The target, a lipoyl-binding domain-containing protein from Pseudomonadota (possibly just one domain of it), had the sequence: MSEIRIPEDCWDDDSEGAISTWYFDDGDKVESGDVVCEVMNEKVSTEITAPASGLLKIAVPAETPVKKGAVIASVSS

The starting binder, a nanobody of 115 residues, had the sequence: QLQLVESGGGLVQAGGSMRLSCAASRNIILFQVGWHRQAPGKQRELVAKIFLESTDYADSVKGRFTISRDNTKNTVYLQMNSLKVEDTAVYYCAAHDYKDNVWYWGQGTQVTVSS

Folding the sequences together gives this model.
């Protein structure tokens, strides 16, 4: 099981952001390197990639406030 | 398209309170939404803004004004307390979609503070 986190360097302050879009559904198969979602704060938008291949389990839905470093999903084989 | 409609303005005595509402025609959760004001003969200025749970205020209104939102109603509010004559202005709701770099503006609501 590999966790997917919002990177700590995704934006330069402590502001909250949100997932703007999930490109896969919960339970979908993903491959390592696939762009799985887009995250944003009021200034920056960043794509997040899958760290491993397997089944995506979404923990945080889109449009929900999140902080940098939060676990937003996992990938299990 | 996003439409913004302000309401709640009117006449109020100095020291009083008033709440403005900005109703959006659709979901604005991922927008930065703010209140701007323009007094006669002055440039429009930002008063307060909100993105998700993060808020920011102009120095002239800190401690007196509070911006908040109700995502179930697609509505942003400005609670104005301890009003002063210099708060007299037309108040505009504005929403900014960072991805498109597009600004949407309401038509404004007049706030008049009498002594």
């Amino acid at each position: 099981m590999s966790e997917i986190r919002i990177p700590e360097d995704c934006w330069d302050d402590d502001s909250e952001g949100a997932i703007s879009t999930w490109y896969f559904d919960d339970g979908d198969k993903v491959e390592s390197g696939d762009v799985v979602c887009e995250v944003m704060n009021e200034k920056v938008s960043t794509e997040i990639t899958a760290p491993a291949s397997g089944l995506l389990k979404i923990a945080v839905p889109a449009e929900t406030p999140v902080k940098k470093g939060a676990v937003i999903a996992s990938v299990s084989s | 398209q996003l439409q913004l409609v302000e309401s709640g303005g009117g006449l109020v005595q100095a020291g009083g309170s008033m709440r403005l509402s900005c109703a959006a025609s659709r979901n604005i959760i991922l927008f930065q939404v703010g209140w701007h004001r323009q007094a006669p003969g002055k440039q429009r200025e930002l008063v307060a803004k909100i993105f998700l749970e993060s808020t920011d205020y102009a120095d002239s209104v800190k401690g007196r004004f509070t911006i908040s939102r109700d995502n179930t109603k697609n509505t942003v509010y400005l609670q104005m307390n301890s009003l002063k004559v210099e708060d007299t202005a037309v108040y505009y709701c504005a929403a900014h979609d960072y991805k498109d770099n597009v600004w949407y503006w309401g038509q404004g609501t007049q706030v008049t503070v009498s002594s």

The site on the target combined strand residues Ala18, Ser20, Glu38, Met40 and Lys43 to Ser45 with loop residues Glu16, Gly17, Asn41, Glu42, Glu63 and Pro65. It thus offered nonpolar surface among several acidic side chains. The nanobody met it with all three binding loops: Asn27, Ile29 and Leu30 in CDR1, Phe51, Leu52 and Glu53 in CDR2, and Tyr98 and Lys99 in CDR3. Residues are numbered sequentially along each chain, not by an antibody scheme.

Each mutant was made from the best design so far, called the parent, and compared with it. All structures and changes in binding were computed, not measured.

## Mutant 1: Gln32→Val

The edit Gln32→Val in CDR1 was predicted to favor binding. Glutamine had only grazed the target's Glu42, whereas valine packed against it. The binder also gained a salt bridge from its Lys49 to that glutamate, and its Leu52 reached the target's Glu16. A short, branched side chain may have let Glu42 settle beside the lysine. This mutant became the parent.

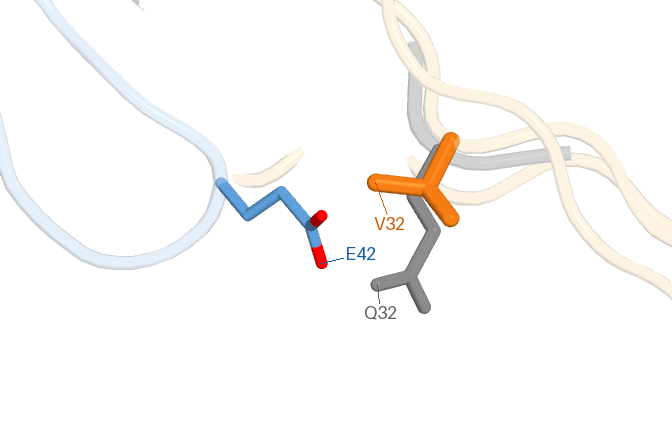
Gln32→Val is shown with the old side chain in gray, the new one in orange and the target's Glu42 in blue. Dashes in these pictures mark polar contacts in a single prediction; the text goes by what most predictions agree on, which may be fewer bonds.

## Mutant 2: Leu30→Tyr

For Leu30→Tyr, the predicted change in binding was a large decrease. This CDR1 leucine had rested against the target's Ser20, Met40 and Glu63, and with tyrosine the binder could not be placed reliably. The longer, rigid side chain was perhaps too large for that space. The parent was kept.

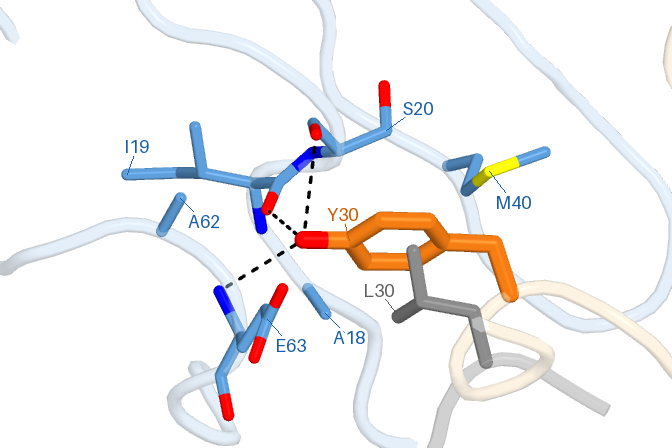
Leu30→Tyr is shown among target residues including Ser20, Met40 and Glu63.

## Mutant 3: Leu30→Thr and Glu53→Asp

With Leu30→Thr and Glu53→Asp swapped in, the nanobody was predicted to be a far weaker binder. No dependable model of the complex emerged. Threonine offered less nonpolar surface than leucine, while aspartate shortened a CDR2 residue that had lain against the target's Pro65, without removing its negative charge near Glu16. Either edit could have been responsible, and both were dropped.

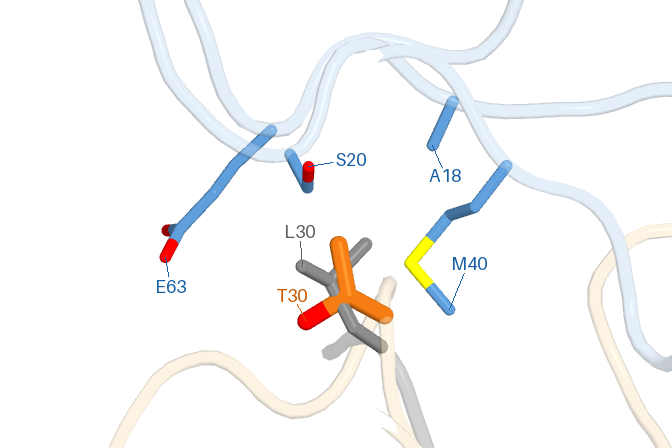
Leu30→Thr is shown with the target's Ala18, Ser20, Met40 and Glu63.

## Mutant 4: Tyr98→Phe

The prediction for Tyr98→Phe was that it did little to binding. In the parent, this CDR3 tyrosine lay against the target's Met40 and Ser45. Phenylalanine lay instead along Glu42, Lys43 and Val44, as tyrosine had in the starting design. The hydroxyl therefore appeared dispensable, and neither placement was clearly preferred. Tyr98 stayed.

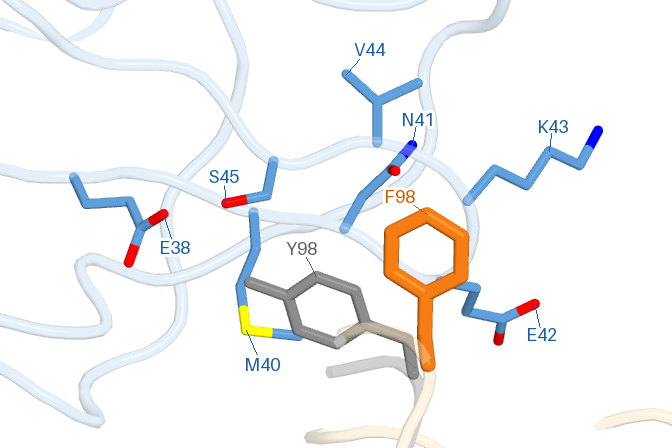
Tyr98→Phe is shown beside the target's Glu38 and Met40 to Ser45.

## Mutant 5: Phe51→Ser

Phe51→Ser seemed, by computation, to hurt binding badly. The CDR2 ring had covered the target's Met40, Asn41 and Glu42, and the serine mutant had no well-defined position on the target. A small hydroxyl side chain probably could not replace that broad packing surface. The edit was discarded.

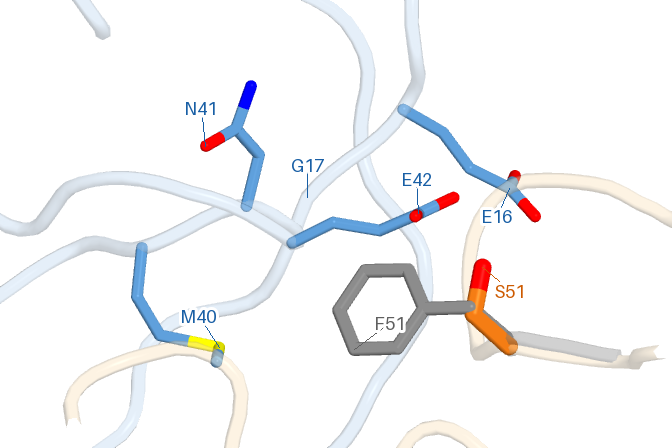
Phe51→Ser is laid onto the parent's pose, near the target's Met40, Asn41 and Glu42.

## Mutant 6: Glu53→Trp

When Glu53→Trp was introduced, the predicted result was severely impaired binding. Glutamate had touched the target's Pro65 and made a backbone hydrogen bond to Glu16, despite their like charges. Tryptophan kept only the proline contact. In addition, the binder's Phe51 lost the target's Met40, and its Leu52 lost Glu16. Any relief of repulsion was apparently outweighed, perhaps because the bulky indole disturbed CDR2. Glu53 was retained.

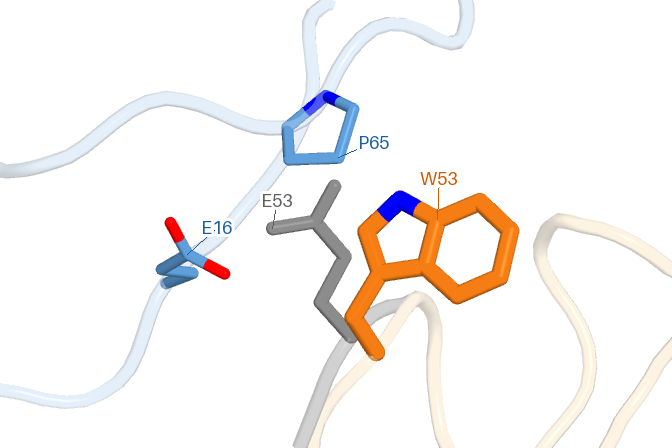
Glu53→Trp is shown with the target's Glu16 and Pro65.

## Mutant 7: Phe51→Arg

Phe51→Arg was predicted to disfavor binding strongly. A positive charge might have seemed suited to the neighborhood of the target's Glu42, but no reliable complex was obtained. As with serine, the likely cost was the loss of a flat, nonpolar face against Met40, Asn41 and Glu42. The parent was unchanged.

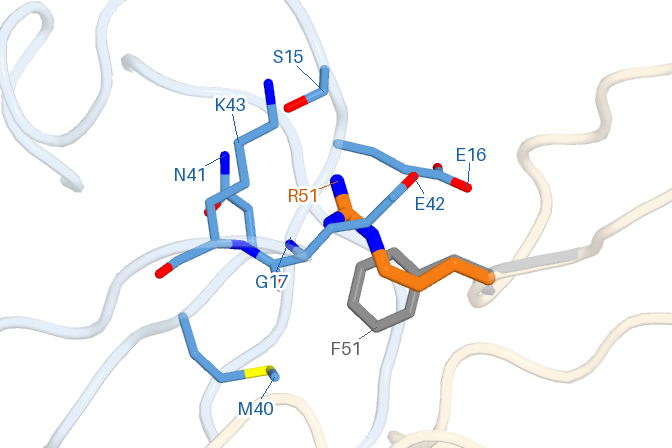
Phe51→Arg is laid onto the parent's pose, with target residues including Glu16, Asn41 and Glu42.

## Mutant 8: Tyr98→Arg

For Tyr98→Arg, the computed change in binding was essentially none. Where tyrosine had touched the target's Met40 and Ser45, arginine lay along Met40, Glu42 and Lys43 and hydrogen-bonded to the backbone of Asn41, Glu42 and Lys43. Meanwhile the binder's Leu52 left the target's Pro65, and its Glu53 lost the backbone hydrogen bond to Glu16. Gains in one loop may have been offset in another. The edit was not adopted.

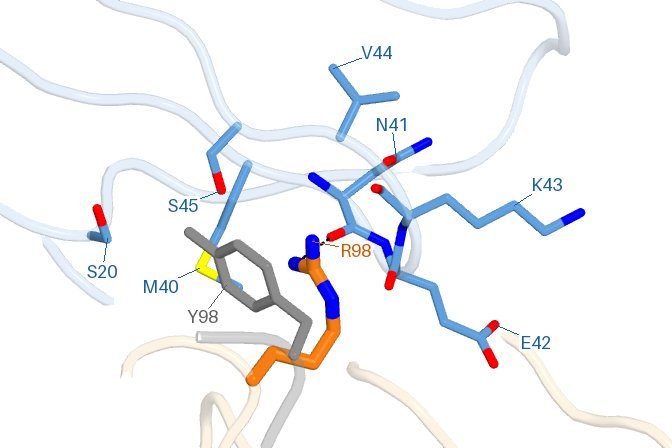
Tyr98→Arg is shown beside the target's Ser20 and Met40 to Ser45.

## Mutant 9: Lys49→Trp and Lys99→Tyr

Combining Lys49→Trp with Lys99→Tyr gave a binder expected to be much weaker. Both lysines had formed salt bridges, Lys49 with the target's Glu42 and Lys99 with its Glu38. With two large, uncharged rings in their place, the binder's position became uncertain. Lost charge pairing or added bulk at either site could have explained this, and neither edit was kept.

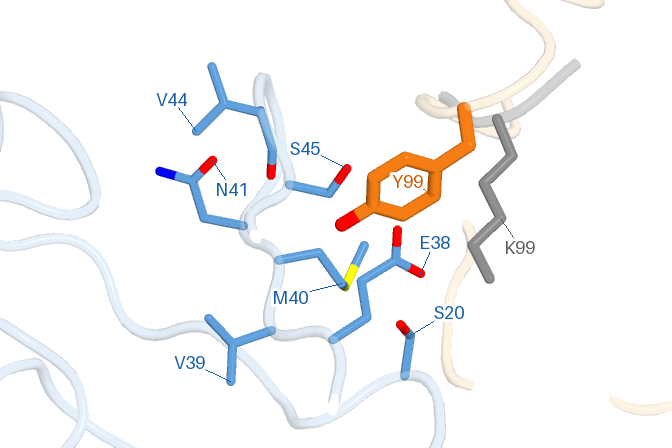
Lys99→Tyr is laid onto the parent's pose, with target residues including Glu38, Met40 and Ser45.

## Mutant 10: Ile29→Tyr and Tyr98→Ala

The prediction for Ile29→Tyr with Tyr98→Ala was enhanced binding. Tyr29 packed against the target's Glu63, as isoleucine had, while Ala98 touched Lys43 in place of Met40 and Ser45. The binder's Phe51 lost contact with the target's Met40, and its Glu53 lost both the hydrogen bond and the like-charge approach to Glu16. A broader face on Glu63 or reduced repulsion may have helped, but the effects of the two edits could not be separated. Both passed into the new parent.

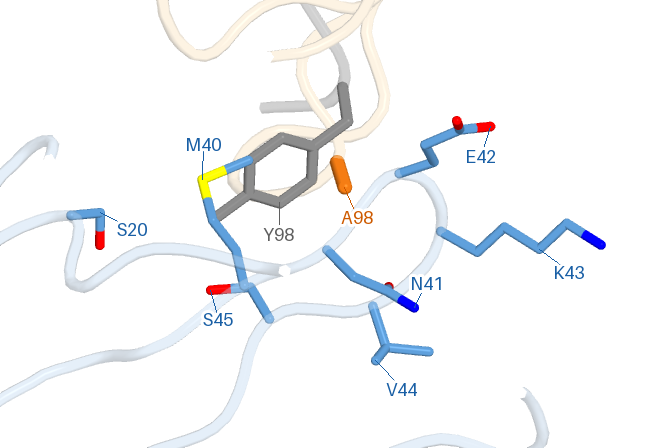
Tyr98→Ala is shown with target residues including Met40, Lys43 and Ser45.

## Mutant 11: Tyr29→Asp and Ala98→Val

Together, Tyr29→Asp and Ala98→Val appeared in the prediction to hurt binding greatly. Valine reached the target's Met40, Glu42 and Val44 as well as Lys43, and the binder's Phe51 regained its contact with that methionine. Aspartate, however, replaced packing against the target's Glu63 with a nearby like charge, and the binder's Asn27 lost its hydrogen bond to the same residue. Repulsion was a plausible cause, although this pair could not establish it. Both edits were rejected.

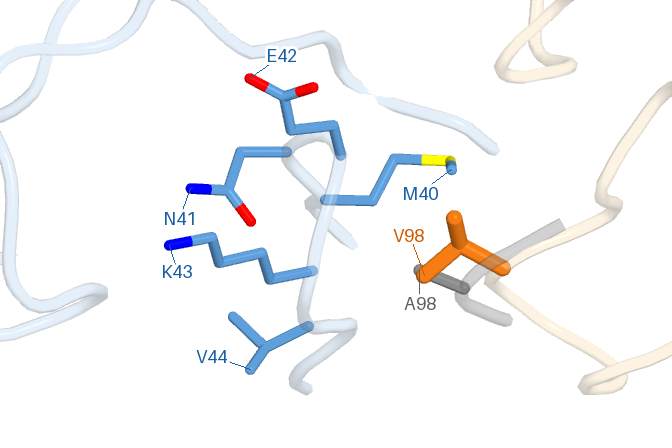
Ala98→Val is shown beside the target's Met40 to Val44.

## Mutant 12: Leu52→Thr

When Leu52→Thr was introduced, the computed verdict was impaired binding. Leucine had spanned the target's Gly17, Ala18 and Pro65, whereas threonine scarcely reached Ala18. The binder's Glu53 picked up contact with the proline, but this apparently did not compensate for a shorter, more polar residue on a nonpolar patch. Leu52 stayed.

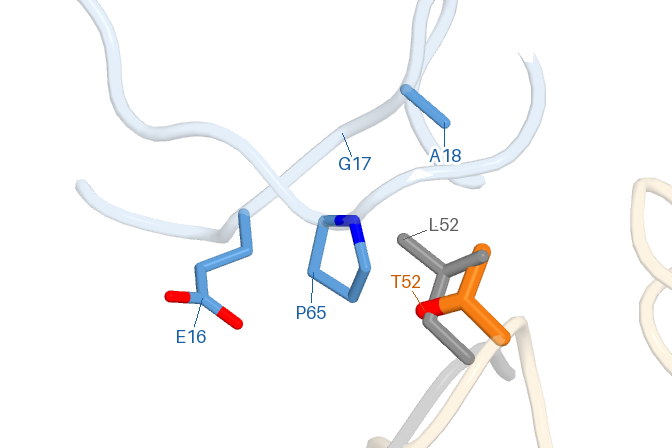
Leu52→Thr is shown with the target's Glu16, Gly17, Ala18 and Pro65.

## Mutant 13: Leu52→Ile and Asp97→Val

Leu52→Ile in CDR2 with Asp97→Val in CDR3 was predicted to disfavor binding heavily. Isoleucine kept the contacts with the target's Gly17, Ala18 and Pro65, and valine, like aspartate, only brushed Met40. The contacts did not explain the result, and the parent was kept.

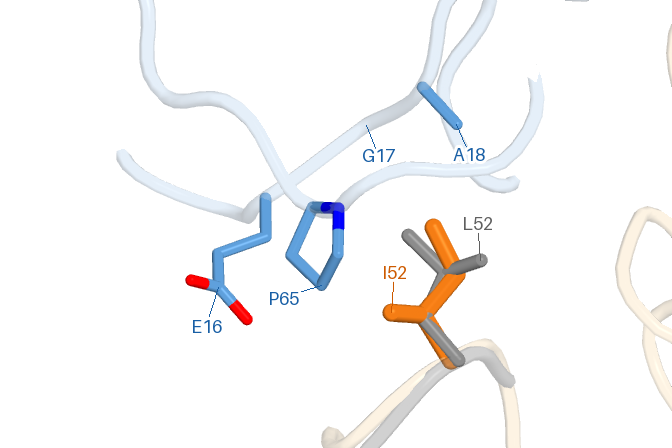
Leu52→Ile is shown with the target's Glu16, Gly17, Ala18 and Pro65.

## Mutant 14: Phe51→Asn and Asp97→Glu

For Phe51→Asn with Asp97→Glu, the predicted change in binding was a steep decrease. The complex could not be modelled with confidence. In the parent, Phe51 had covered the target's Asn41 and Glu42, while Asp97 had hardly met Met40. Earlier mutants made the lost ring a likely cause, though a contribution from position 97 could not be excluded. Neither edit was carried forward.

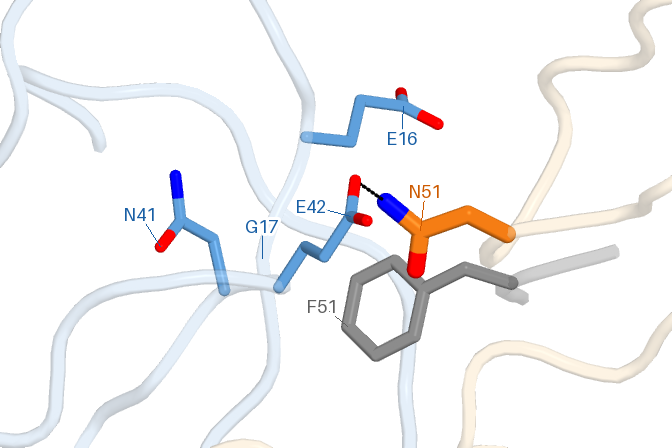
Phe51→Asn is shown with the target's Glu16, Gly17, Asn41 and Glu42.

## Mutant 15: Phe51→Gln

With Phe51→Gln swapped in, the nanobody was expected to bind far more weakly. The ring's packing against the target's Asn41 and Glu42 gave way to an uncertain binding geometry. An amide might have seemed a match for those polar residues, but their backbone and methylene groups also provide surface for a ring to cover, and that role probably mattered more. Phe51 was retained.

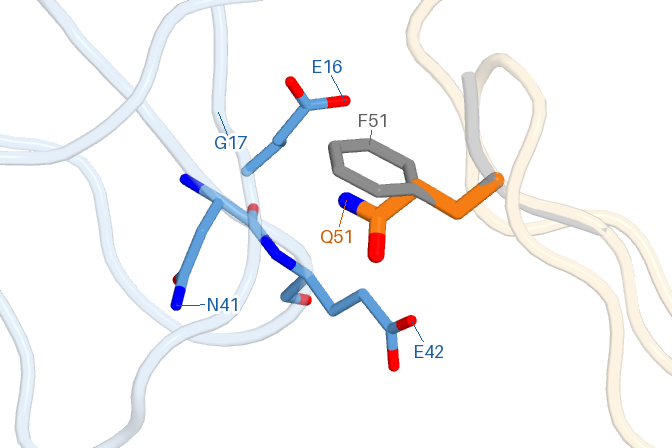
Phe51→Gln is laid onto the parent's pose, beside the target's Glu16, Gly17, Asn41 and Glu42.

## Mutant 16: Tyr29→His and Leu30→Arg

The prediction for Tyr29→His with Leu30→Arg was sharply reduced binding. Both original residues had touched the target's Glu63, and leucine had also met Ser20 and Met40. The mutant gave no trustworthy complex. Placing a long, charged side chain against the methionine may have cost more than attraction to Glu63 could repay, but the histidine's share was unknown. The pair was dropped.

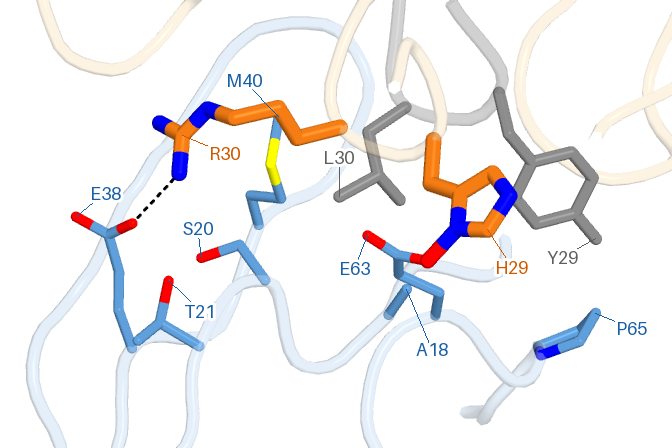
Tyr29→His and Leu30→Arg are shown with target residues including Ser20, Met40 and Glu63.

## Mutant 17: Tyr29→Asp

On its own, Tyr29→Asp seemed to hurt predicted binding severely. As in mutant 11, a carboxylate replaced the ring beside the target's Glu63, and the binder's Asn27 lost its hydrogen bond there. The binder's Glu53 also came against the target's Pro65 and near the like charge of Glu16. Aspartate was thus sufficient for a large loss without Val98, probably through repulsion and lost packing together. Tyr29 stayed.

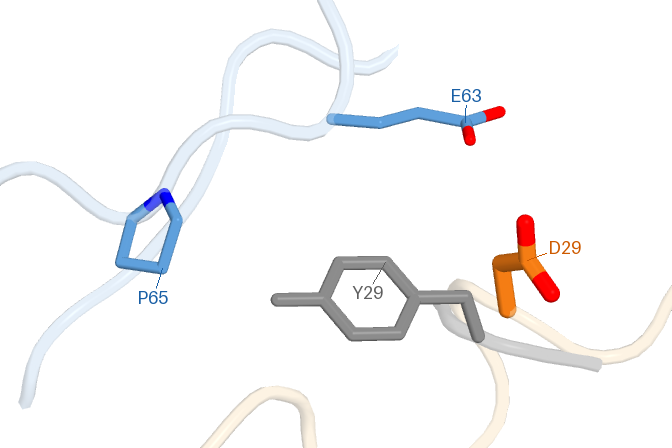
Tyr29→Asp is shown with the target's Glu63 and Pro65.

## Mutant 18: Lys99→Arg

When Lys99→Arg was introduced, the predicted result was improved binding. Lysine had packed against the target's Glu38 and formed a salt bridge with it, whereas arginine lay against Met40 and Ser45. The binder's Asn27 also lost its hydrogen bond to the target's Glu63. Packing by the broader arginine side chain may have been worth more than those polar contacts, which must compete with water. The edit was kept.

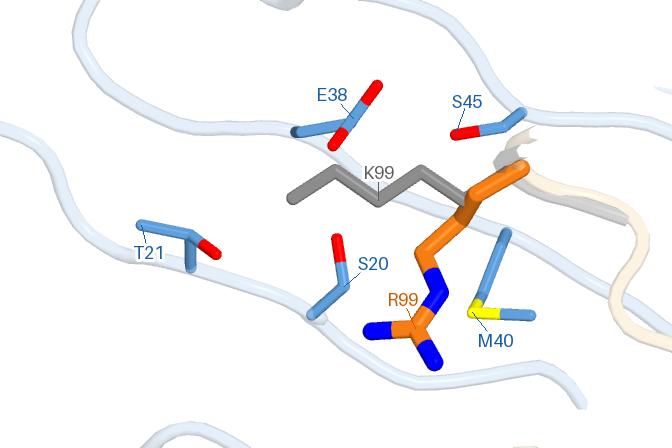
Lys99→Arg is shown with target residues including Glu38, Met40 and Ser45.

## The resulting design

The best design overall was mutant 18, with the sequence: QLQLVESGGGLVQAGGSMRLSCAASRNIYLFVVGWHRQAPGKQRELVAKIFLESTDYADSVKGRFTISRDNTKNTVYLQMNSLKVEDTAVYYCAAHDARDNVWYWGQGTQVTVSS

It carried Ile29→Tyr, Gln32→Val, Tyr98→Ala and Lys99→Arg. Its interface was modelled with confidence, and its predicted binding was far better than that of the starting nanobody.

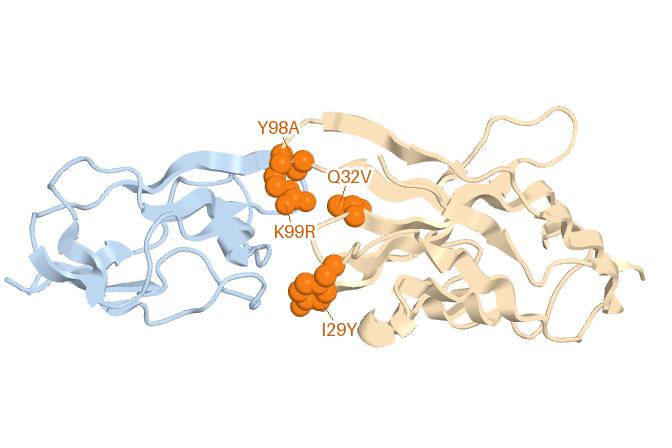
The whole final complex is shown with the target in pale blue, the binder in pale orange and the side chains that differ from the start as orange spheres.

The predictions favored a binder built around three nonpolar side chains: Leu30 against the target's Ser20, Met40 and Glu63, Phe51 over Asn41 and Glu42, and Leu52 across Gly17, Ala18 and Pro65. At the target's Glu42, they favored a compact Val32 accompanied by a salt bridge from Lys49. The binder's position 29 suited an uncharged packing residue, tyrosine in the best design, and position 99 suited arginine lying on the target's Met40 and Ser45. Position 98 was permissive, accepting tyrosine, phenylalanine, arginine or, alongside Tyr29, alanine.

The predictions argued against polar replacements for the binder's Phe51, an acid at position 29, threonine at 52, and large rings at 30 or 53. Other replacements of Leu30, changes at Asp97, isoleucine at 52 and aromatic replacements of the two lysines also fared poorly, though only paired edits tested them. On this acidic site, well-fitted packing appeared to count for more in predicted binding than added positive charge or extra hydrogen bonds.